Researcher: The target is a methyltransferase family protein from Actinomycetes.

Target sequence: MNGVRARLMSTLAGQLGNPHGVLGKGVAFMLNRGNRRAIAAAVTAAAITEGETVADLGFGGGAGIALLLERVGAEGVVHGIELSADMLARARSGYRREIASGRLRLAEGSLAALPLADDSLDAAITVNTLYFVPELDAVCAELARVLRPGGRVVVGIGDPDTMAKLPFTPYGFTLRPVADVVAALEKSGCAVAHEQLPNPPIPHHLLVATKGS

Starting minibinder: GKPLSEMTPEEKREYYRQIQIAVVRDMLIGEREYKERLERYGDATPEEMAKVEREIAELEQVLAELLAQ

The predicted pose of the binder on its target:
């Protein structure tokens, strides 16, 4: 009991005051969980209709998976892609029935090498995940690859200037100007609409990228 | 808000304490939602339930300690 509490407090203190270069479970959990409004806004911006095939890319704690399952309905399919074995195991436990019915499909993967077929998705979201994949052009090429023509992905990131002031982001995060992300998405064949989301304590940017038809 | 570089050491401690509180509250929301999902279908193992209940109790204790500071 005290050992787990001491480790949690040490992780939070280290990440907030003197973080190391490896992103700890608590910080990743915080970013994903502390931006529930950004996830919901990304799902709304993805303009999902019933029956679509969609994905949450870097689904973390699963708030996006839950919302996507609601939006696609009984005839739709949700892919959840995550690199963390712990988050995959939690999702497998929490979504047993949706997995058994085929409505939810989970796989391990990174944004730079998605285990999804070409032109397989109508829509996707990826929120607060981009910081952990240094190959921006490869990520944007993969996002465009998995989308059907006319499909869209919503990329959600915390405001880079605000994020740069936090004590933990020098360690394990790759922060980028929003314009660089937009340019990389456009280079991959998407038209990008930029939405700003006031989302205290960290404002967010939603980049709605639509693959050319 | 005041830039971090203009804060006294005491102001920095309070700022970081508030961030820690926000983090633990968000983790608690997530753990409680996960517990509700496990309960919803009645097929969680006793080990899965015990683990999530233990994690919630530990986060609740950490939150109480942060709020008491």
């Amino acid at each position: 009991m005290n050992g787990v509490r001491a480790r949690l407090m040490s992780t939070l203190a280290g990440q907030l005051g003197n973080p190391h270069g490896v992103l700890g479970k608590g910080v990743a959990f915080m970013l994903n969980r502390g931006n529930r409004r950004a996830i919901a806004a990304a799902v709304t911006a993805a303009a999902i209709t019933e029956g679509e095939t969609v994905a949450d890319l870097g689904f973390g704690g699963g708030a996006g998976i839950a919302l996507l399952l609601e939006r696609v309905g009984a005839e739709g399919v949700v892919h959840g892609i995550e690199l963390s074995a712990d988050m995959l195991a939690r999702a497998r436990s929490g979504y047993r029935r949706e997995i058994a019915s085929g409505r939810l499909r989970l796989a391990e993967g990174s944004l730079a090498a998605l285990p999804l077929a070409d032109d397989s998705l109508d829509a996707a979201i990826t929120v607060n995940t981009l910081y952990f994949v240094p190959e921006l052009d490869a990520v944007c090429a993969e996002l465009a690859r998995v989308l059907r023509p006319g499909g869209r992905v919503v990329v959600g990131i915390g405001d880079p200037d605000t994020m740069a002031k936090l004590p933990f982001t020098p360690y394990g995060f790759t922060l980028r100007p929003v314009a660089d992300v937009v340019a990389a998405l456009e280079k991959s064949g998407c038209a990008v609409a930029h939405e700003q989301l006031p989302n205290p304590p960290i404002p967010h940017h939603l980049l709605v990228a639509t693959k050319g038809s | 808000g005041k830039p971090l570089s203009e804060m006294t050491p005491e102001e920095k401690r309070e700022y970081y304490r508030q961030i820690q509180i926000a983090v633990v509250r968000d983790m608690l929301i997530g753990e409680r939602e996960y517990k509700e999902r496990l309960e919803r279908y009645g097929d969680a193992t006793p080990e899965e339930m015990a683990k999530v209940e233990r994690e919630i109790a530990e986060l609740e204790q950490v939150l109480a300690e942060l709020l008491a500071q």

The structures and binding effects we discuss all come from computation, not measurement. What happens to predicted binding if we go with V23P/E33R/D43K in the binder?

Modeller: It gets much weaker, and no reliable pose emerges. In the starting design, V23 rests against target M30, while E33 and D43 form salt bridges with target R36 and R96. Proline probably disrupts the first helix, and both charge reversals would put positive side chains opposite arginines. The starting design remains the baseline.

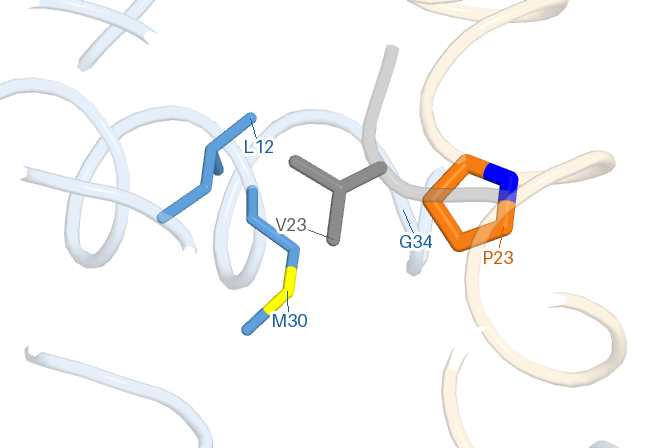
V23P laid onto the earlier pose near target L12, M30 and G34, with the old side chain gray, the new one orange and target residues blue. Each close-up shows one of several predicted models, with close polar atoms joined by dashes; the description keeps to bonds found in a majority of the models.

Researcher: Would the L4K variant hurt the binder's modelled grip on the target?

Modeller: No, it is predicted to improve it. The leucine, in the binder's opening loop, only grazes target K165, and the lysine makes no lasting contact, so the contacts don't explain the gain. L4K becomes the baseline.

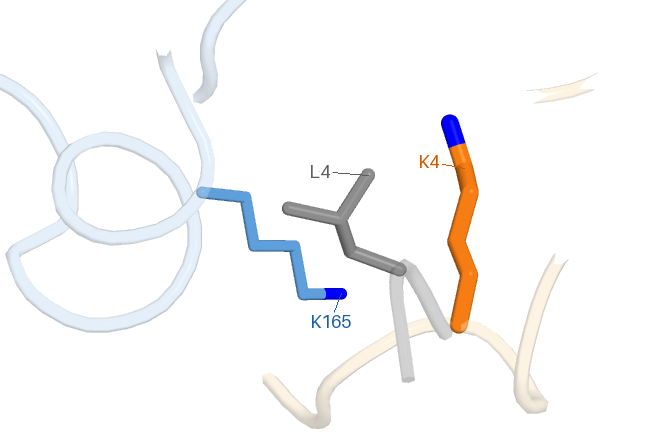
L4K near target K165, with the old binder laid onto the new pose.

Researcher: State how I29A/E33R alters the predicted interaction.

Modeller: It is greatly diminished. Both first-helix positions face target R36. Alanine loses the contact that I29 makes there, and the new arginine replaces a salt bridge with like charges side by side, which probably repel. The pose shifts, and binder D26 also loses its packing against R36. The baseline stands.

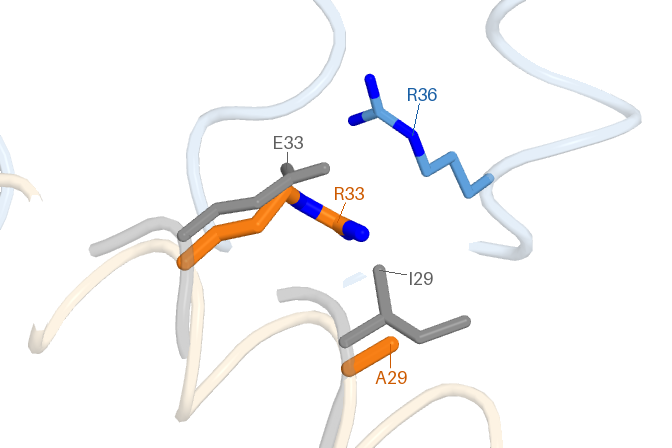
E33R and I29A beside target R36.

Researcher: Does D26V/R37E compromise computed binding relative to the baseline?

Modeller: Yes, severely, leaving no dependable pose. Binder D26 lies against target G34 and R36 and hydrogen-bonds to the R36 backbone, which a valine side chain cannot do. Binder R37, further along the same helix, leans on target Y95 and pairs with E98, so glutamate there would set acid against acid. Either could be responsible, and neither is kept.

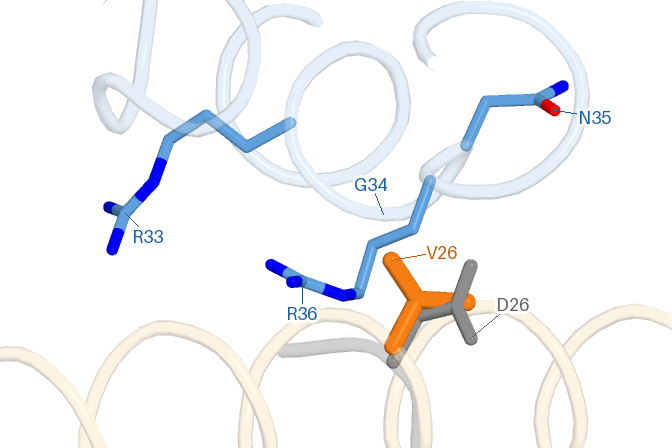
D26V laid onto the earlier pose near target R33, G34, N35 and R36.

Researcher: I'd welcome your opinion on whether I29A/R37T/D43E pushes predicted affinity up or down.

Modeller: Down, a long way. Alanine hardly reaches target R36. Threonine touches target G94 and Y95 but loses the E98 salt bridge, and the glutamate in the binder's connecting loop pairs with target R97 but gives up R96. As the pose shifts, binder R40 and Y41 take up E98, apparently without making good the losses. The variant is dropped.

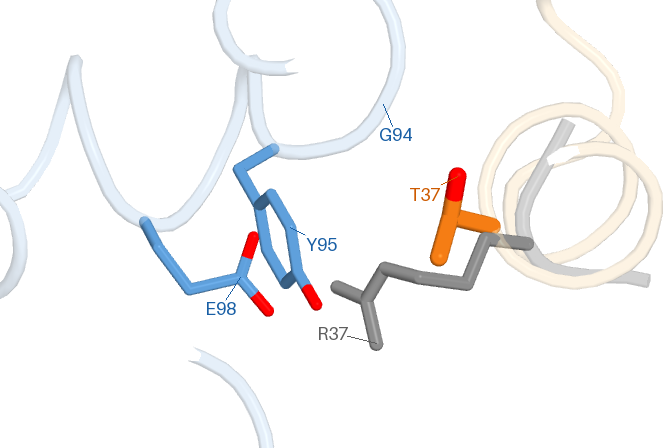
R37T with target G94, Y95 and E98.

Researcher: Would R37S/E55L be considered an affinity-maturing change in the model?

Modeller: No, it sharply erodes predicted affinity, and the placement becomes uncertain. Serine is short and uncharged, so it cannot reproduce the arginine's pairing with target E98. Leucine removes the salt bridge from E55, on the binder's second helix, to target R90. Their separate effects are unknown, and the baseline stays.

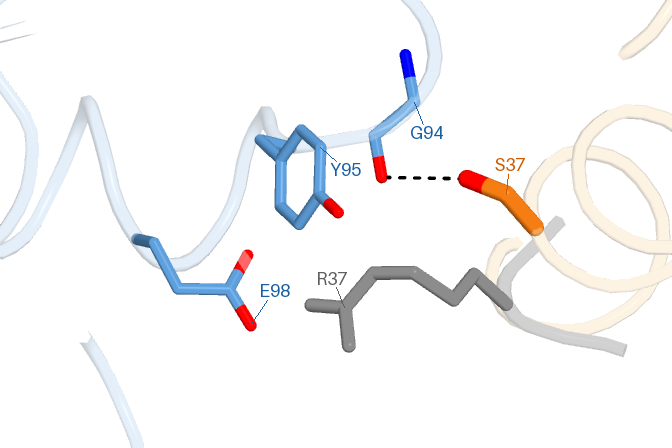
R37S with target G94, Y95 and E98.

Researcher: What happens to computed binding with V62T/E65D?

Modeller: Nothing really; it's roughly unchanged. These second-helix residues touch target R5 in the starting model, but neither holds a steady contact in the baseline. Threonine just brushes R5 and aspartate finds no partner, suggesting that this end of the helix contributes little. The mutations aren't carried forward.

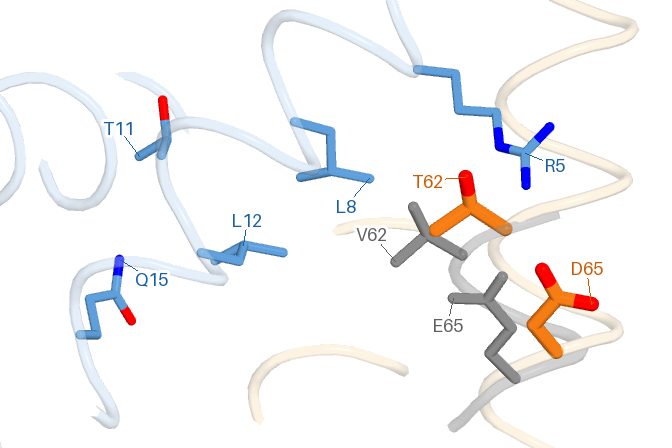
V62T and E65D with target R5, L8, T11, L12 and Q15.

Researcher: Would E31Y/R37M hurt the predicted grip?

Modeller: Yes, it would weaken it greatly. The first helix loses the salt bridges from E31 to target R33 and R90, and from R37 to target E98. The binder adopts a different pose, with the tyrosine on target L12 and G26 and the methionine on target F29. Those charge pairs may be what holds it in position. We keep the baseline.

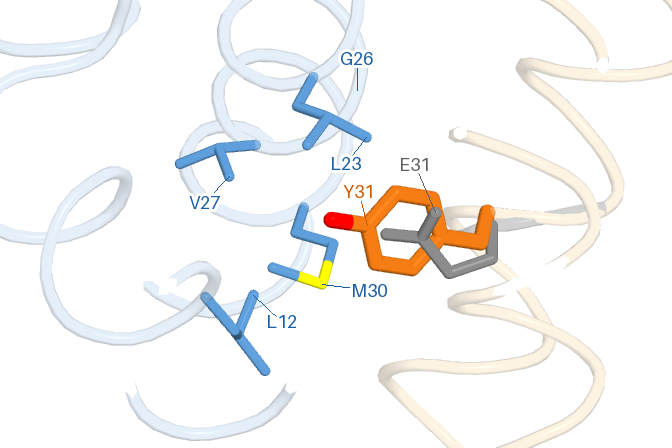
E31Y near target L12, G26 and M30, with the old binder laid onto the new pose.

Researcher: State how D26E/R37N alters the modelled interaction.

Modeller: It is strongly diminished. Glutamate keeps the charge but is longer, and it meets target F29 instead of hydrogen-bonding to the backbone of target R36. Asparagine touches target G94 without pairing with E98. The pose shifts, and binder Y15, I19 and A22 lose contacts with target P201, so the disturbance extends well along the helix. Neither mutation is kept.

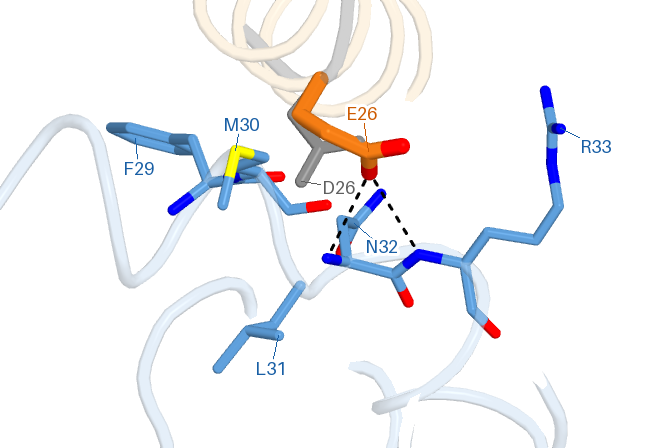
D26E near target F29, M30 and R33, with the old binder laid onto the new pose.

Researcher: Does P3D/Y34H/R37I compromise predicted binding?

Modeller: Yes, heavily, and the model cannot settle on a pose. Binder P3 is a loop residue with no stable partner. Binder Y34 covers target R90 and G94 and hydrogen-bonds to the R90 backbone, a reach the smaller histidine may lack. Isoleucine cannot form the salt bridge to target E98. The baseline is unchanged.

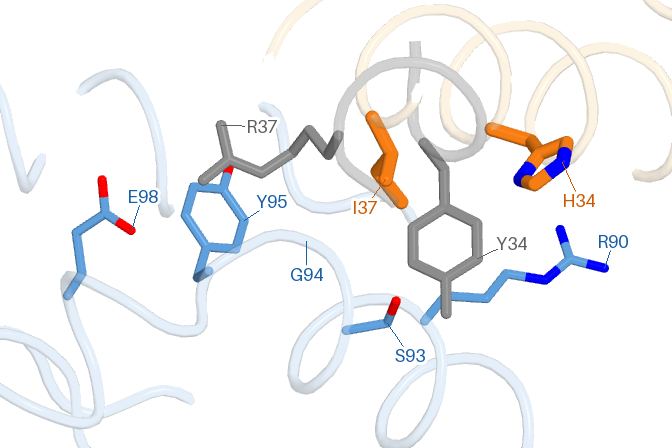
R37I and Y34H with target R90, S93, G94, Y95 and E98.

Researcher: In your opinion, does R37F push computed affinity up or down?

Modeller: Far down, with no trustworthy pose. This variant isolates binder position 37. A phenyl ring could in principle lie against target Y95, but it offers E98 no charge or hydrogen bond. I infer that the arginine's long reach and positive tip matter, which fits every replacement so far. R37 stays.

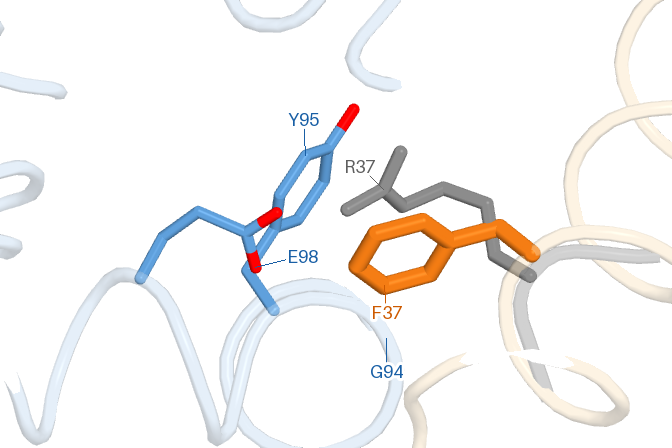
R37F laid onto the earlier pose near target G94, Y95 and E98.

Researcher: Would Y16L/V23N/E31D count as affinity-maturing in the predictions?

Modeller: Yes, it matures predicted affinity. Binder Y16 contacts target L166 and P167 and hydrogen-bonds to the K165 backbone. Leucine gives up that bond and nestles against P167 and F168, a nonpolar surface that plausibly suits it. Asparagine skims target M30 and G34 as valine does, and aspartate keeps the salt bridge to target R90, though not R33 in this model. No single mutation can be credited, and all three join L4K in the baseline.

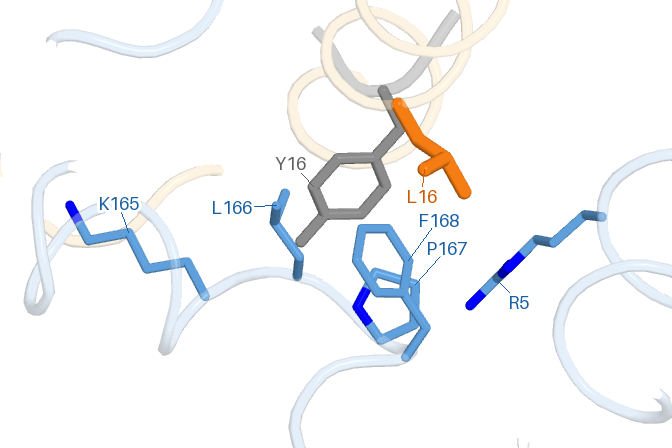
Y16L with target K165, L166, P167 and F168.

Researcher: What happens to predicted binding if we go with Y15F/I19V?

Modeller: It improves. Phenylalanine loses the tyrosine's hydrogen bond to the backbone of target P201, but keeps its packing against T162, L166 and P201 and adds K165 and I202. Valine, a helical turn away, retains the isoleucine's contacts with target L166, P201 and I202. The pair may fit this largely nonpolar patch more snugly, and both enter the baseline.

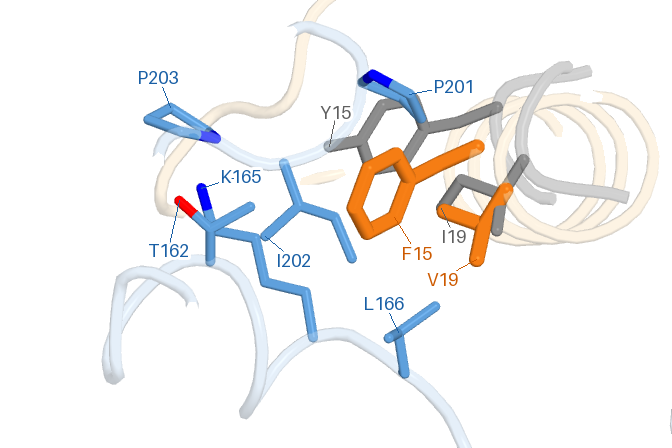
Y15F and I19V with target T162, K165, L166, P201 and I202.

Researcher: Would K12R/F15Q/E55K hurt the computed grip?

Modeller: Yes, it would weaken it. Arginine adds only a glancing touch on target K165. Glutamine merely skims the patch around target L166 and P201 that the phenyl ring covers. Lysine replaces the salt bridges E55 now makes with target R5 and R33, and sits near the like charge of target R90. The pose shifts, and we keep the baseline.

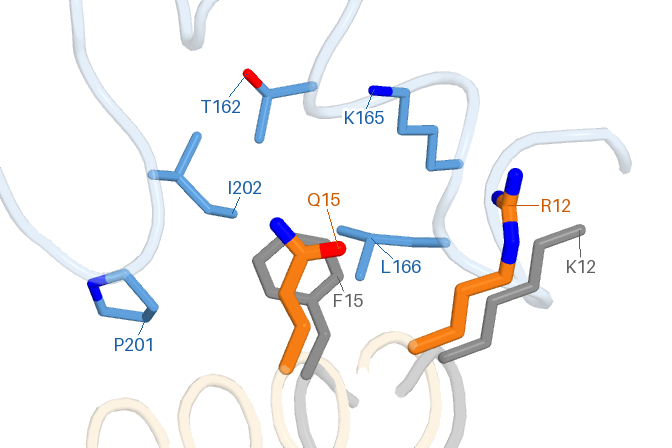
F15Q and K12R with target T162, K165, L166, P201 and I202.

Researcher: State how R37F/E58L alters the predicted interaction.

Modeller: It is greatly diminished, with no credible pose. Binder E58, on the second helix, only brushes target N2 through R5. Phenylalanine removes the arginine's salt bridge to target E98 and its hydrogen bond to the G94 backbone. R37F alone has a similar effect on an earlier baseline, so it probably suffices here. The variant is dropped.

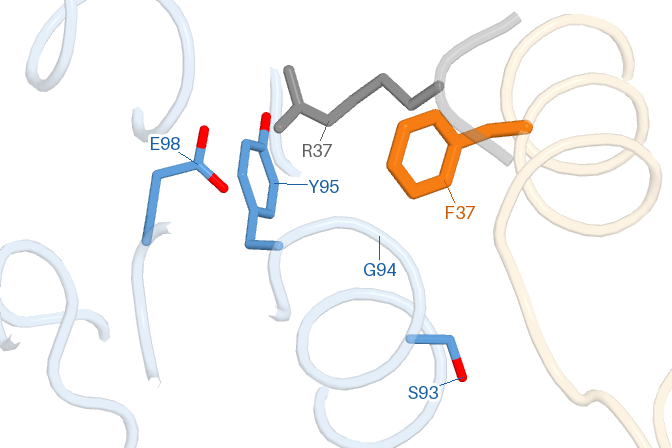
R37F with target S93, G94, Y95 and E98.

Researcher: Does E55K alone compromise modelled binding relative to the baseline?

Modeller: No, it roughly matches it. The salt bridges to target R5 and R33 disappear, the lysine finds no steady partner, and the pose shifts, costing binder D26, M27 and D31 some contacts. Why this costs so little is unclear. It suggests that the K12R/F15Q/E55K decline involves the other mutations, plausibly the lost ring at position 15. The baseline keeps E55.

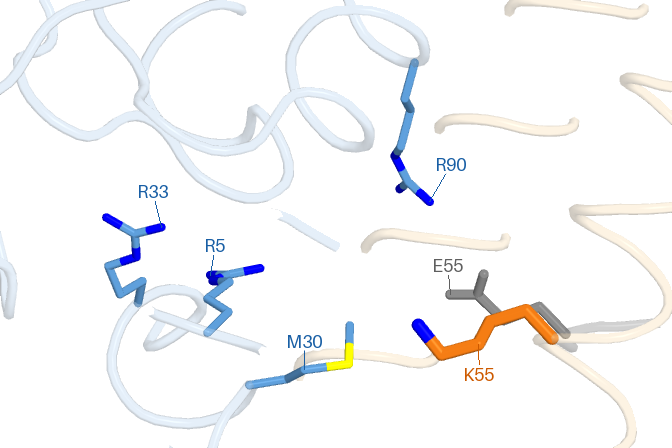
E55K with target R5, M30, R33 and R90.

Researcher: Would you say K4D/V24L pushes predicted affinity up or down?

Modeller: Neither direction, it seems. The aspartate in the binder's loop comes to rest against target K165, where the lysine has no contact. Position 24, on the first helix, stays clear of the target with either side chain. A positive charge at position 4 therefore seems unnecessary, but the baseline stays as it is.

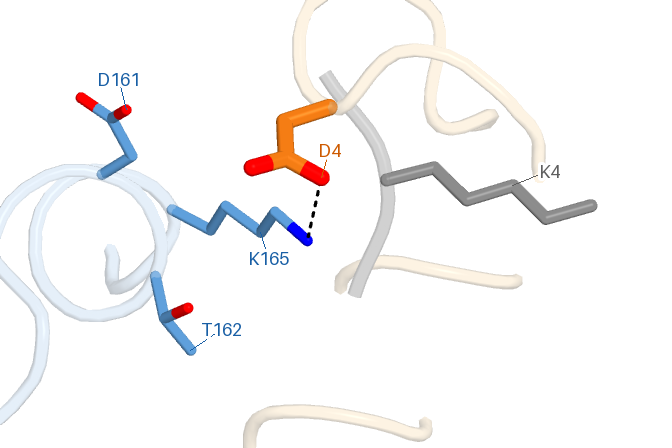
K4D near target D161, T162 and K165, with the old binder laid onto the new pose.

Researcher: Would V19Y be considered affinity-maturing in the model?

Modeller: No, predicted affinity stays about flat. Tyrosine keeps the valine's contacts with target L166 and I202 and reaches L31 and F168, but both it and binder A22 lose touch with target P201. The gains and losses may cancel, so V19 stays.

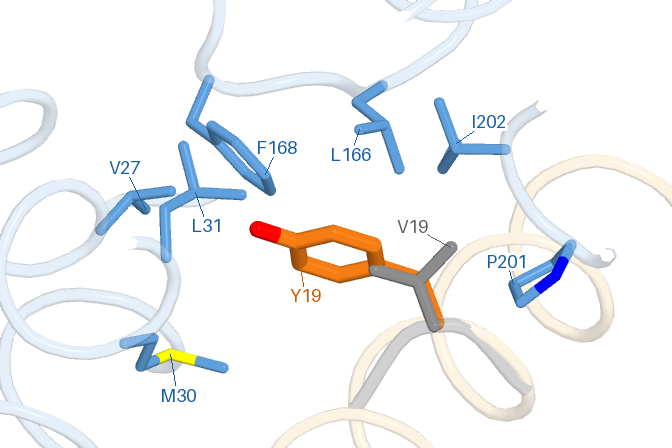
V19Y with target L31, L166, F168, P201 and I202.

Researcher: Which design comes out best overall?

Modeller: The one carrying L4K/Y15F/Y16L/I19V/V23N/E31D. It is predicted to bind far better than the start, with a confidently modelled interface.

Final sequence: GKPKSEMTPEEKREFLRQVQIANVRDMLIGDREYKERLERYGDATPEEMAKVEREIAELEQVLAELLAQ

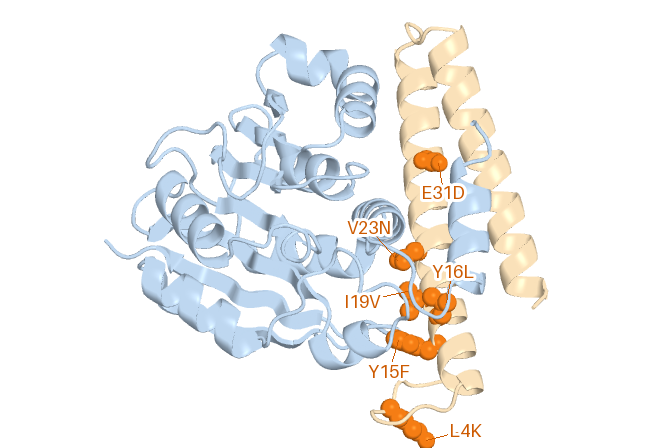
The whole final complex, with the target pale blue, the binder pale orange and side chains that differ from the start as orange spheres.

Researcher: What does this target want from a binder?

Modeller: The predictions favor a long helix with nonpolar packing at one end and matched charges along the rest. Binder F15, L16 and V19 cover the patch formed by target L166, P167, F168, P201 and I202. A ring appears useful at 15, while 19 accepts different sizes.

Further along, they favor short acids at binder 26 and 31, for the backbone of target N35 and R36 and the side chain of R90, respectively. Binder I29 and E33 meet target R36, Y34 covers target R90 and G94, and D43 pairs with target R96, although these preferences rest on combined mutations. The clearest is for arginine at binder 37, facing target G94, Y95 and E98. Binder 4, 24, 55, 62 and 65 look more forgiving.

The predictions argue against replacing R37 and, less directly, against proline within the first helix or positive charge at binder 33 and 43, opposite the target's arginines.